The binder covered a surface of an HTH gntR-type domain-containing protein made up of its N-terminal strand, a largely hydrophobic helix face, and a short strand and loops nearby. Structures and effects on binding were all computed predictions, and none was measured.

Target sequence: MYIEIDETSRVPVYLQLANQMIHHIAEGNVVPYDQLPSGRAFAKSLQINMHTVNKAYHYLEEKQLILVQPKSGAIIHPDALKAATKVEREDLISRLKPIIDEAKCKQLDVADLLKLIEKGEG

Starting binder: QEVEMVSVEELFERLGGGMIIVRRERRSPDGTVLFRVFYFRNGEWVVQQVEVPPEQREAFRRYLRERAKQ

The predicted pose of the binder on its target:
Amino acid sequence: MYIEIDETSRVPVYLQLANQMIHHIAEGNVVPYDQLPSGRAFAKSLQINMHTVNKAYHYLEEKQLILVQPKSGAIIHPDALKAATKVEREDLISRLKPIIDEAKCKQLDVADLLKLIEKGEG
Amino acid sequence: QEVEMVSVEELFERLGGGMIIVRRERRSPDGTVLFRVFYFRNGEWVVQQVEVPPEQREAFRRYLRERAKQ
């Protein structure tokens, strides 16, 4: 799993980390039960704020994508690739709708937008 | 805590497969980027620093992506 962090980006570091981990889980580059480093080891080695790493791990844990293990890091959650519940599906749709509406304001075809996203795979 | 600086070639010889995490630390006026690379080897997480000239940056990233698939 390749992850790149850029502290000069407008995107907060915790979100850069979380989004790239979500991408790798979605692509099958990591699988359920795969081991992740402890937040402490990660922060110390890369010299990034421990609160930033913890925030990324909590973000992922709240989505049931990882399971944080005390003092031993985290694993990819056993249920990380299970089908969305009705509530999860509705949440995703509600978060996408403002983005889709903005795309319409800019005269973007939604189907073309989805193709651009697929073209930018990492 | 000081992190060992290595050449690109030394880093590539030491890398394991699996997770590789890179942090951009700074960019020199000539476009050289200092990367901090975090990877797993022999049961431990290892960190090293490497300077990558601008002409080598995409090849460097491409190599790391390919290595992380192993």
């Amino acid at each position: 799993m390749y992850i790149e962090i850029d502290e000069t980006s407008r995107v907060p570091v915790y979100l850069q980390l979380a989004n790239q981990m979500i991408h790798h889980i979605a692509e099958g580059n990591v699988v359920p039960y795969d081991q992740l480093p402890s937040g402490r080891a990660f922060a110390k080695s890369l010299q990034i704020n421990m609160h930033t790493v913890n925030k990324a791990y909590h973000y992922l844990e709240e989505k049931q994508l990882i399971l944080v293990q005390p003092k031993s890091g985290a694993i990819i959650h056993p249920d990380a690739l299970k089908a969305a519940t009705k509530v999860e599906r509705e949440d995703l749709i509600s978060r996408l709708k403002p983005i889709i509406d903005e795309a319409k304001c800019k005269q973007l075809d939604v189907a073309d937008l989805l193709k651009l996203i697929e073209k930018g795979e990492g | 805590q000081e992190v060992e600086m290595v050449s690109v070639e030394e880093l590539f010889e030491r890398l394991g497969g699996g997770m590789i995490i890179v942090r951009r630390e700074r960019r020199s006026p000539d476009g050289t980027v200092l990367f901090r690379v975090f990877y797993f080897r022999n049961g431990e997480w290892v960190v090293q620093q490497v300077e990558v000239p601008p002409e080598q940056r995409e090849a460097f990233r491409r190599y790391l992506r390919e290595r992380a698939k192993q």

The binder's first strand paired with the backbone of target Met1, Ile3 and Ile5. Its sheet lay against target Phe42 and Leu46, and its second helix covered target Tyr2. Each variant was built on and compared with the incumbent, the best design so far. Residues below belong to the binder unless marked as the target's.

## Variant 1

With p.Arg36Tyr, the design ranked far higher and became the incumbent. On the second strand, arginine had touched target Leu46 and Gln47; tyrosine kept only the latter. Elsewhere, Met19 reached target Leu36 and Phe38 reached target Ala41. A neutral ring may have suited this uncharged patch better than a flexible cation.

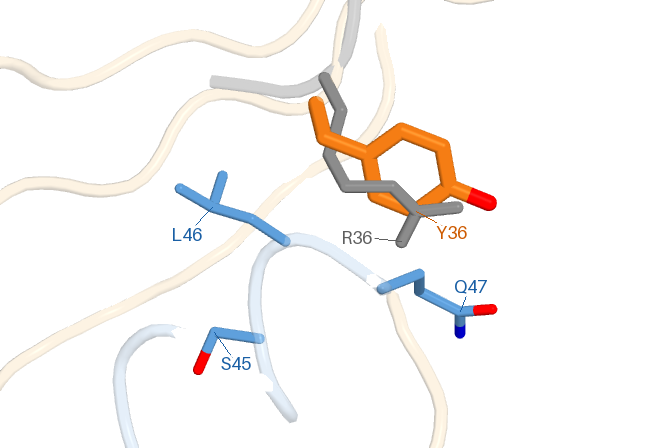
The p.Arg36Tyr site, with the old side chain gray, the new one orange, and target Ser45, Leu46 and Gln47 blue. In every panel, a dashed line is a polar contact in that particular model; the text counts only contacts that most of the models share.

## Variant 2

The combination p.Ile21Leu + p.Arg23Ala + p.Phe38Leu + p.Val47Asn ranked far lower. The binder shifted, and position 21 left target Ile3, Phe42 and Leu46 for target Met1 and Pro37. Ala23 lacked arginine's salt bridge to target Glu7 and its hydrogen bond to the target Leu46 backbone. Both hydrophobic and polar anchoring probably suffered.

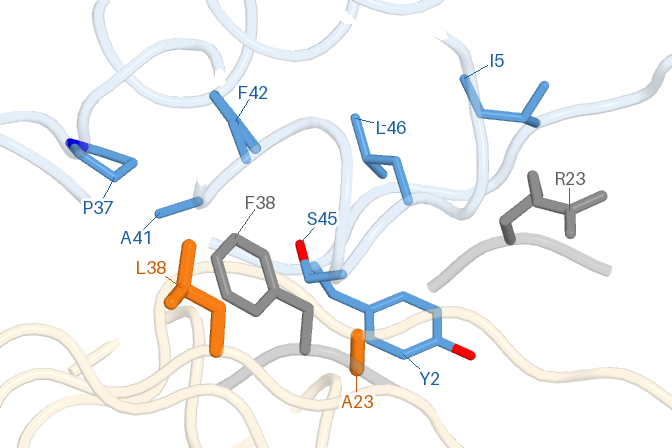
Edits p.Phe38Leu and p.Arg23Ala with target Tyr2, Phe42 and Leu46.

## Variant 3

Together, p.Arg23Tyr + p.Arg24Lys + p.Arg61Ile + p.Arg65Val were predicted to be very harmful. The binder could not be placed reliably, so its new contacts were unknown. Removing the charges that paired Arg23 with target Glu7 and Arg61 with target Glu4 was a plausible cause.

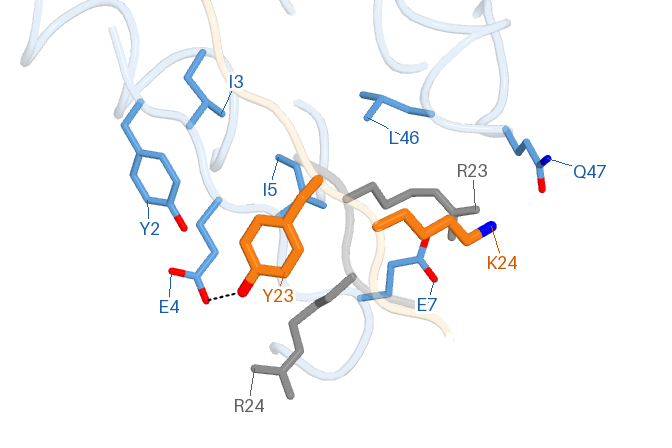
Edits p.Arg23Tyr and p.Arg24Lys near target Glu4, Ile5 and Glu7.

## Variant 4

Alone, p.Phe40Arg ranked far lower, and the model settled on no dependable binding arrangement. Phe40, on the second strand, had made no consistent target contact, so the contacts did not explain the drop.

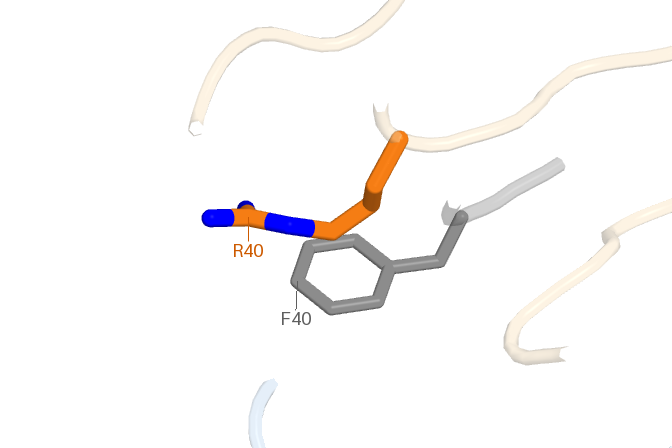
The p.Phe40Arg edit overlaid on the incumbent's pose, with no target residue near enough to draw.

## Variant 5

A large fall in rank followed p.Arg23Gln + p.Arg61Ala + p.Leu64Val + p.Arg65Pro. The binder's placement was uncertain. The edits removed the partners of target Glu7 and Glu4 and altered the residues covering target Tyr2; proline may also have distorted the second helix.

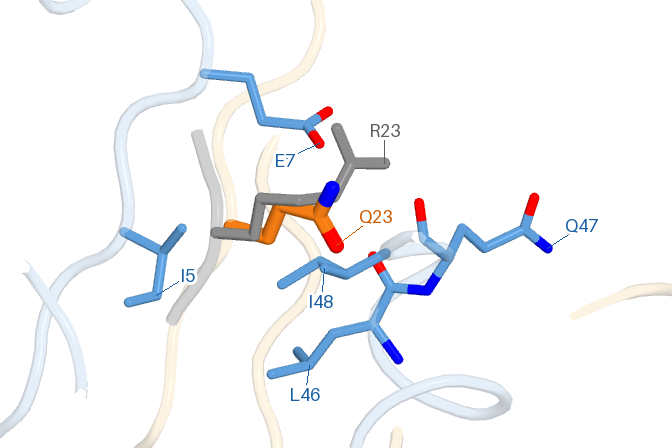
The p.Arg23Gln edit superimposed on the incumbent's pose, beside target Glu7 and Leu46.

## Variant 6

The edit p.Val3Pro was predicted to be harmless but brought no gain, and was not kept. Either residue in this loop only grazed target Ser45 and Gln47, which suggested a peripheral position.

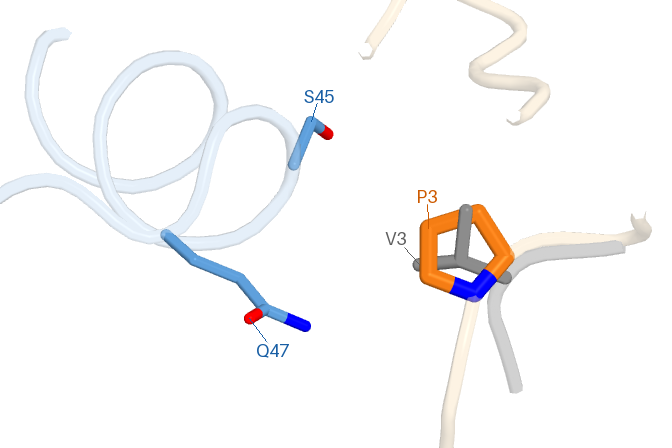
The p.Val3Pro site with target Ser45 and Gln47.

## Variant 7

The set p.Phe38Leu + p.Phe40Arg + p.Val47Ala + p.Gln49Arg ranked far higher and was carried forward. Leu38 gave up target Ala41 but still covered target Pro37, Phe42, Ser45 and Leu46. Ala47 stayed against target Ser45, Arg40 newly reached target Gln35, and position 49 remained without steady contact.

Smaller side chains at 38 and 47 may have let the sheet settle against the target helix, though no edit was isolated here. Context evidently mattered: Arg40 alone, and Leu38 in other company, had ranked far lower.

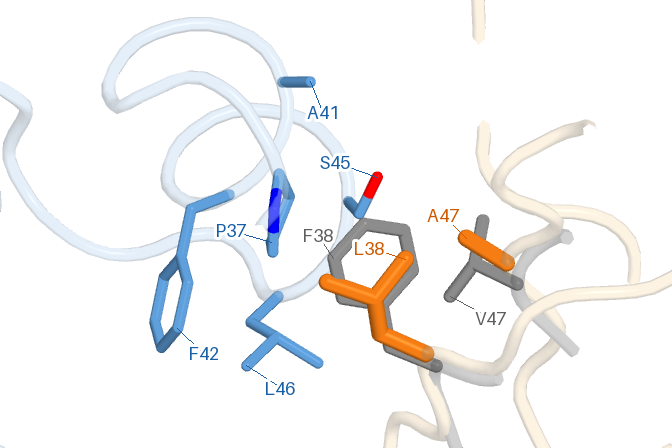
Edits p.Phe38Leu and p.Val47Ala facing target Pro37, Phe42, Ser45 and Leu46.

## Variant 8

The prediction for p.Gln1Tyr + p.Met19Gln + p.Ile20Thr + p.Arg23Phe was strongly harmful, with no trustworthy model of the complex. Met19 had touched target Met1 and Leu36, and Ile20 target Tyr2. Polar replacements probably suited those greasy neighbours poorly, while phenylalanine offered target Glu7 no charge.

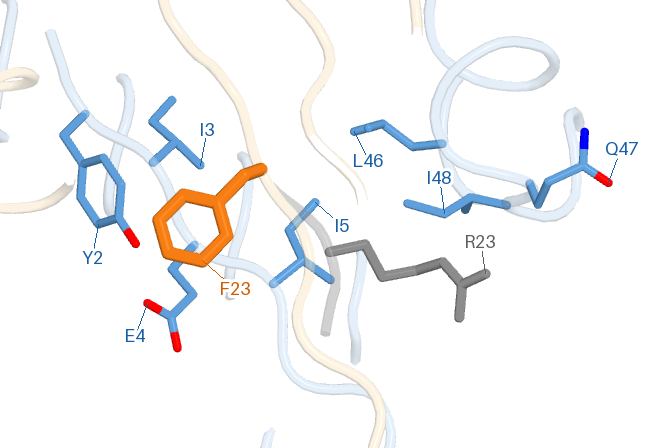
The p.Arg23Phe edit laid onto the incumbent's pose, near target Ile5, Leu46 and Ile48.

## Variant 9

With p.Ile21Pro + p.Leu38Trp + p.Leu64Glu + p.Arg65Trp, the design ranked far lower, and its docking was unresolved. Ile21 and Leu38 had shared target Phe42 and Leu46. Proline could have disrupted the pairing strand, tryptophan could have crowded that patch, and Glu64 replaced a hydrophobic neighbour of target Tyr2.

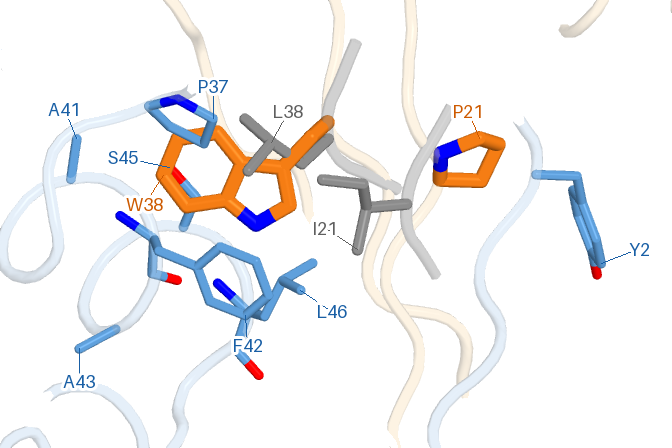
Edits p.Leu38Trp and p.Ile21Pro overlaid on the incumbent's pose, with target Pro37, Phe42 and Leu46.

## Variant 10

The single edit p.Ile20Phe ranked lower. Backbone hydrogen bonds to target Met1 and Ile3 survived, but the side chain no longer met target Tyr2, and Val22 lost target Glu4. Beta-branched isoleucine, which favors strands, may have supported this segment better.

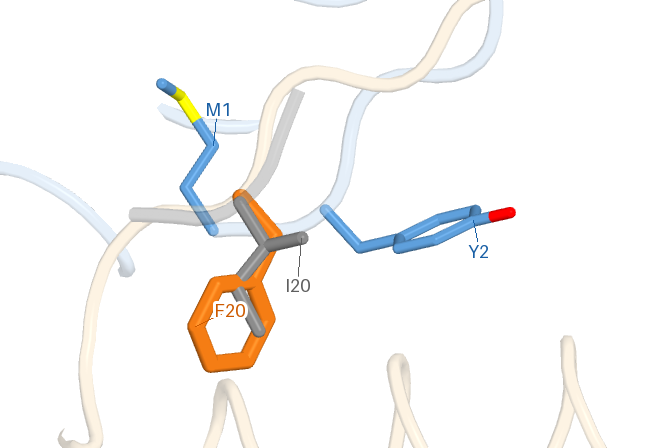
The p.Ile20Phe site beside target Met1 and Tyr2.

## Variant 11

The pair p.Met19Ile + p.Arg24Pro was predicted to be helpful and gave the new incumbent. Ile19 kept target Met1 and exchanged target Leu36 for target Val30. Pro24 rested against target Glu4, giving up salt bridges to target Glu4 and Asp6 and a backbone hydrogen bond to target Ile5. Better hydrophobic fit or a stiffer backbone may have outweighed those losses.

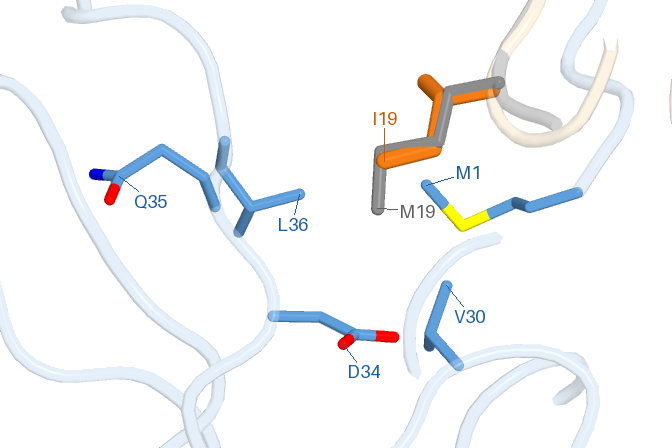
The p.Met19Ile site among target Met1, Val30 and Leu36.

## Variant 12

Combining p.Ile20Met + p.Arg23Leu + p.Val37Phe + p.Trp45Tyr lowered the rank sharply. Leu23 found hydrophobic contacts, including target Ile3 and Phe42, but lost arginine's polar bonds, and Val22 lost its backbone bond to target Ile5. Tyr45 retained tryptophan's neighbours and Arg26 picked up target Glu7, apparently without making up for the disturbed strand pairing.

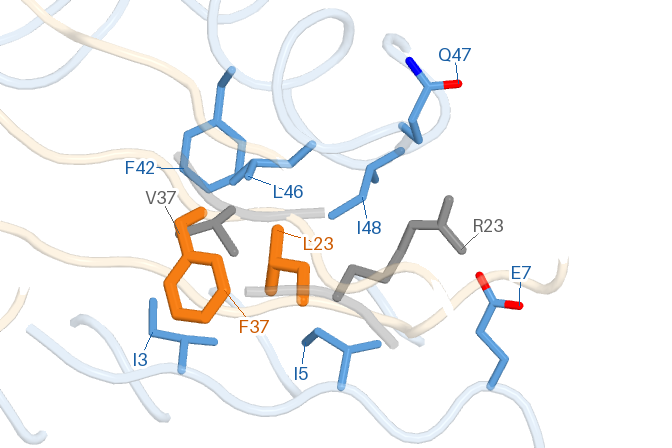
Edits p.Arg23Leu and p.Val37Phe with target Ile5, Glu7, Phe42 and Leu46.

## Variant 13

The edits p.Ile19Leu + p.Arg65Ile were predicted to be harmful. Leu19 held target Met1 but missed target Val30, while Ile65 still touched target Tyr2. The lost contact offered an explanation, although the helix edit could also have contributed.

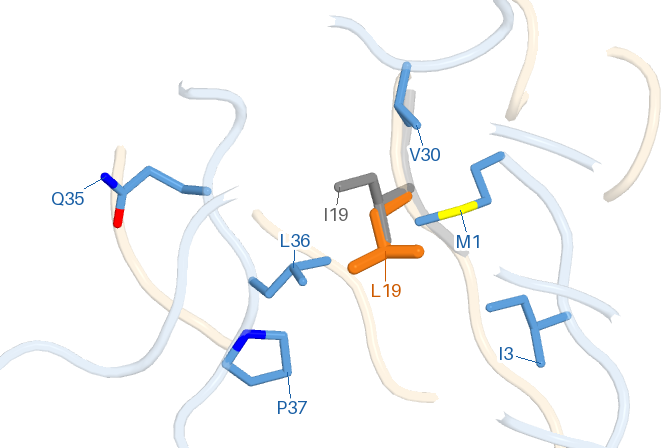
The p.Ile19Leu site near target Met1 and Val30.

## Variant 14

The variant p.Phe12Leu + p.Arg23Tyr + p.Tyr36Arg + p.Arg57Leu ranked lower. Tyr23 replaced the salt bridge to target Glu7 with a hydrogen bond, perhaps a poorer match for a carboxylate. The restored Arg36 hydrogen-bonded to target Ser45 and Gln47, yet reversed an earlier helpful edit. Positions 12 and 57 had no lasting target contact before or after.

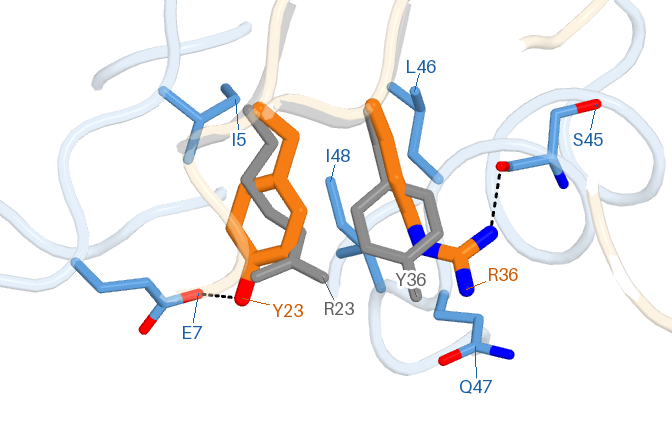
Edits p.Arg23Tyr and p.Tyr36Arg around target Glu7, Ser45 and Gln47.

## Variant 15

Pairing p.Arg23Ile + p.Tyr36Arg was predicted to be very harmful. Ile23 made no polar bonds, and Arg36 took over target Glu7 and the target Leu46 backbone. Ile19 also lost target Val30. Supplying the charge from the neighbouring strand did not appear equivalent.

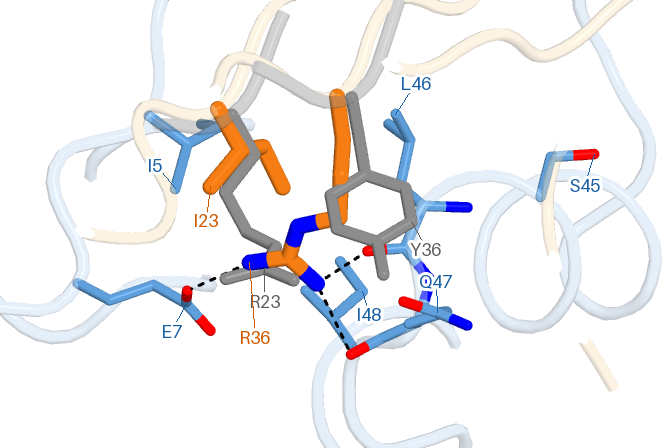
Edits p.Arg23Ile and p.Tyr36Arg beside target Glu7, Leu46 and Gln47.

## Variant 16

After p.Arg23Lys, the rank was about unchanged and the incumbent stayed. Lysine preserved the salt bridge to target Glu7 and hydrogen-bonded to the backbone of target Leu46 and Gln47. This suggested that a long, positively charged side chain mattered more than arginine specifically.

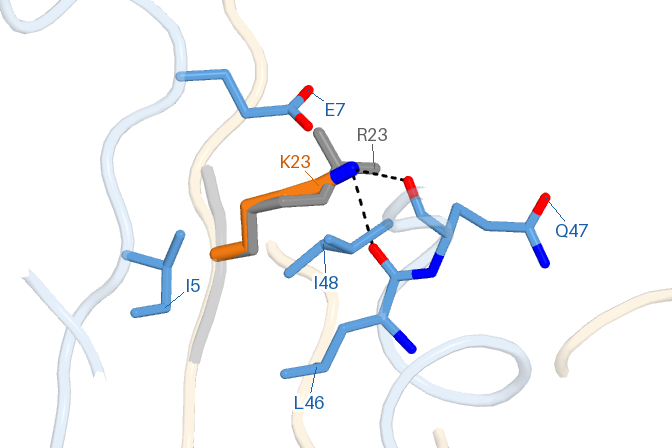
The p.Arg23Lys site with target Glu7, Leu46 and Gln47.

## Variant 17

The design carrying p.Ile21Leu + p.Phe35Met ranked lower. Leu21 kept target Ile3 and Phe42 but traded target Leu46 for target Pro37, and position 35 lost a marginal contact with target Glu4. Side-chain shape at 21 may have mattered, though leucine was never tried there alone.

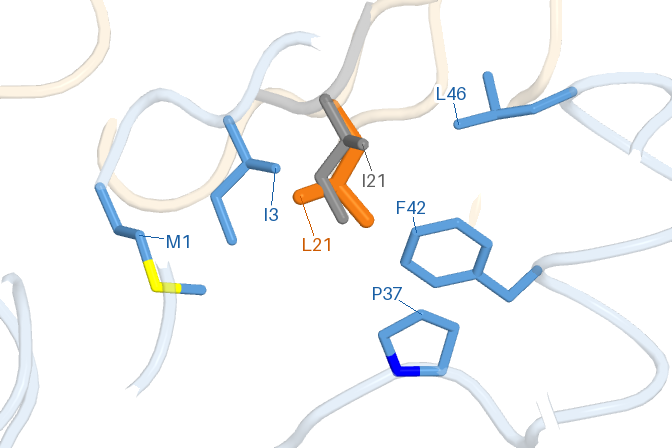
The p.Ile21Leu site among target Ile3, Pro37, Phe42 and Leu46.

## Variant 18

The edits p.Val3Ile + p.Arg61Lys ranked level with the incumbent and were not adopted. Ile3 made fuller contact with target Ser45 and Gln47, to no evident benefit. Lys61 maintained the salt bridge to target Glu4, consistent with charge being the useful feature.

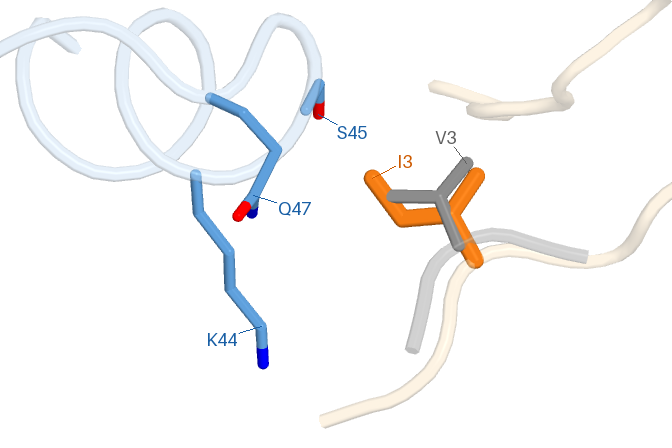
The p.Val3Ile site next to target Lys44, Ser45 and Gln47.

## Variant 19

By itself, p.Ile20Lys ranked far lower. Its backbone still bonded to target Met1 and Ile3, but neighbouring Ile19 lost target Val30. Lysine may have supported the strand less well; the small contact change did not explain so large a drop.

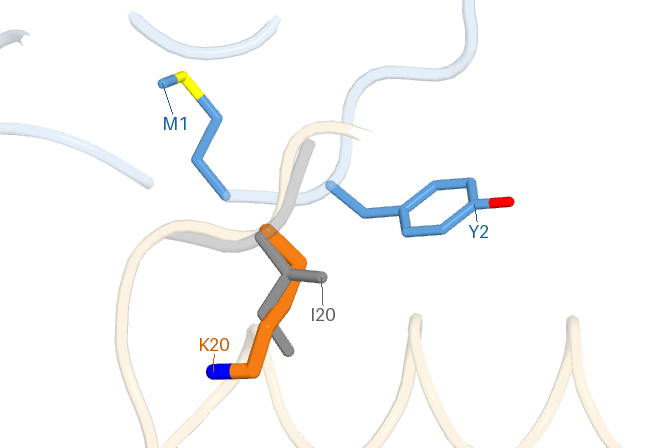
The p.Ile20Lys site alongside target Met1 and Tyr2.

## Final design

The best design was variant 11, which ranked far higher than the start and had a confidently predicted interface. It carried p.Met19Ile + p.Arg24Pro + p.Arg36Tyr + p.Phe38Leu + p.Phe40Arg + p.Val47Ala + p.Gln49Arg.

Final sequence: QEVEMVSVEELFERLGGGIIIVRPERRSPDGTVLFYVLYRRNGEWVAQRVEVPPEQREAFRRYLRERAKQ

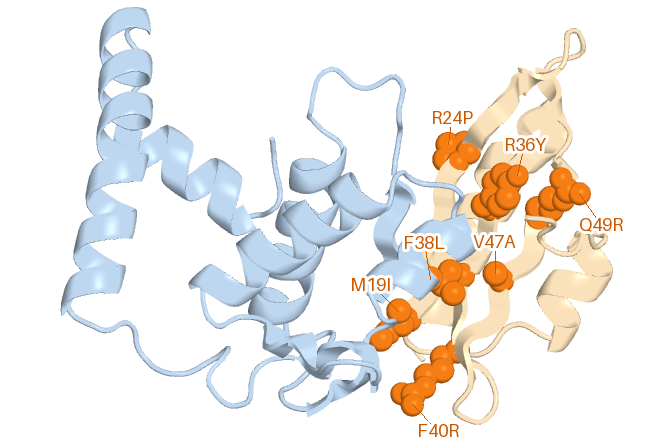
The final complex, with the target pale blue, the binder pale orange, and side chains differing from the start as orange spheres.

The predictions favored a hydrophobic, beta-branched strand at positions 19 to 22, paired with the target's N-terminal strand. Ile19 reached target Val30, while Ile21 and Leu38 covered target Phe42 and Leu46. Tyrosine was preferred to arginine at 36, and Leu38, Arg40, Ala47 and Arg49 were favored as a group. Trp45 against target Pro37, and Leu64, Arg65 and Ala68 around target Tyr2, completed the modelled interface.

Long cations were favored at 23 and 61, opposite target Glu7 and Glu4, with lysine tolerated. The predictions argued against phenylalanine or lysine at 20, and against Arg40 without its companion edits. They also disfavored replacing Ile21 or removing the charge at 23: every such variant ranked lower, though each carried other edits too.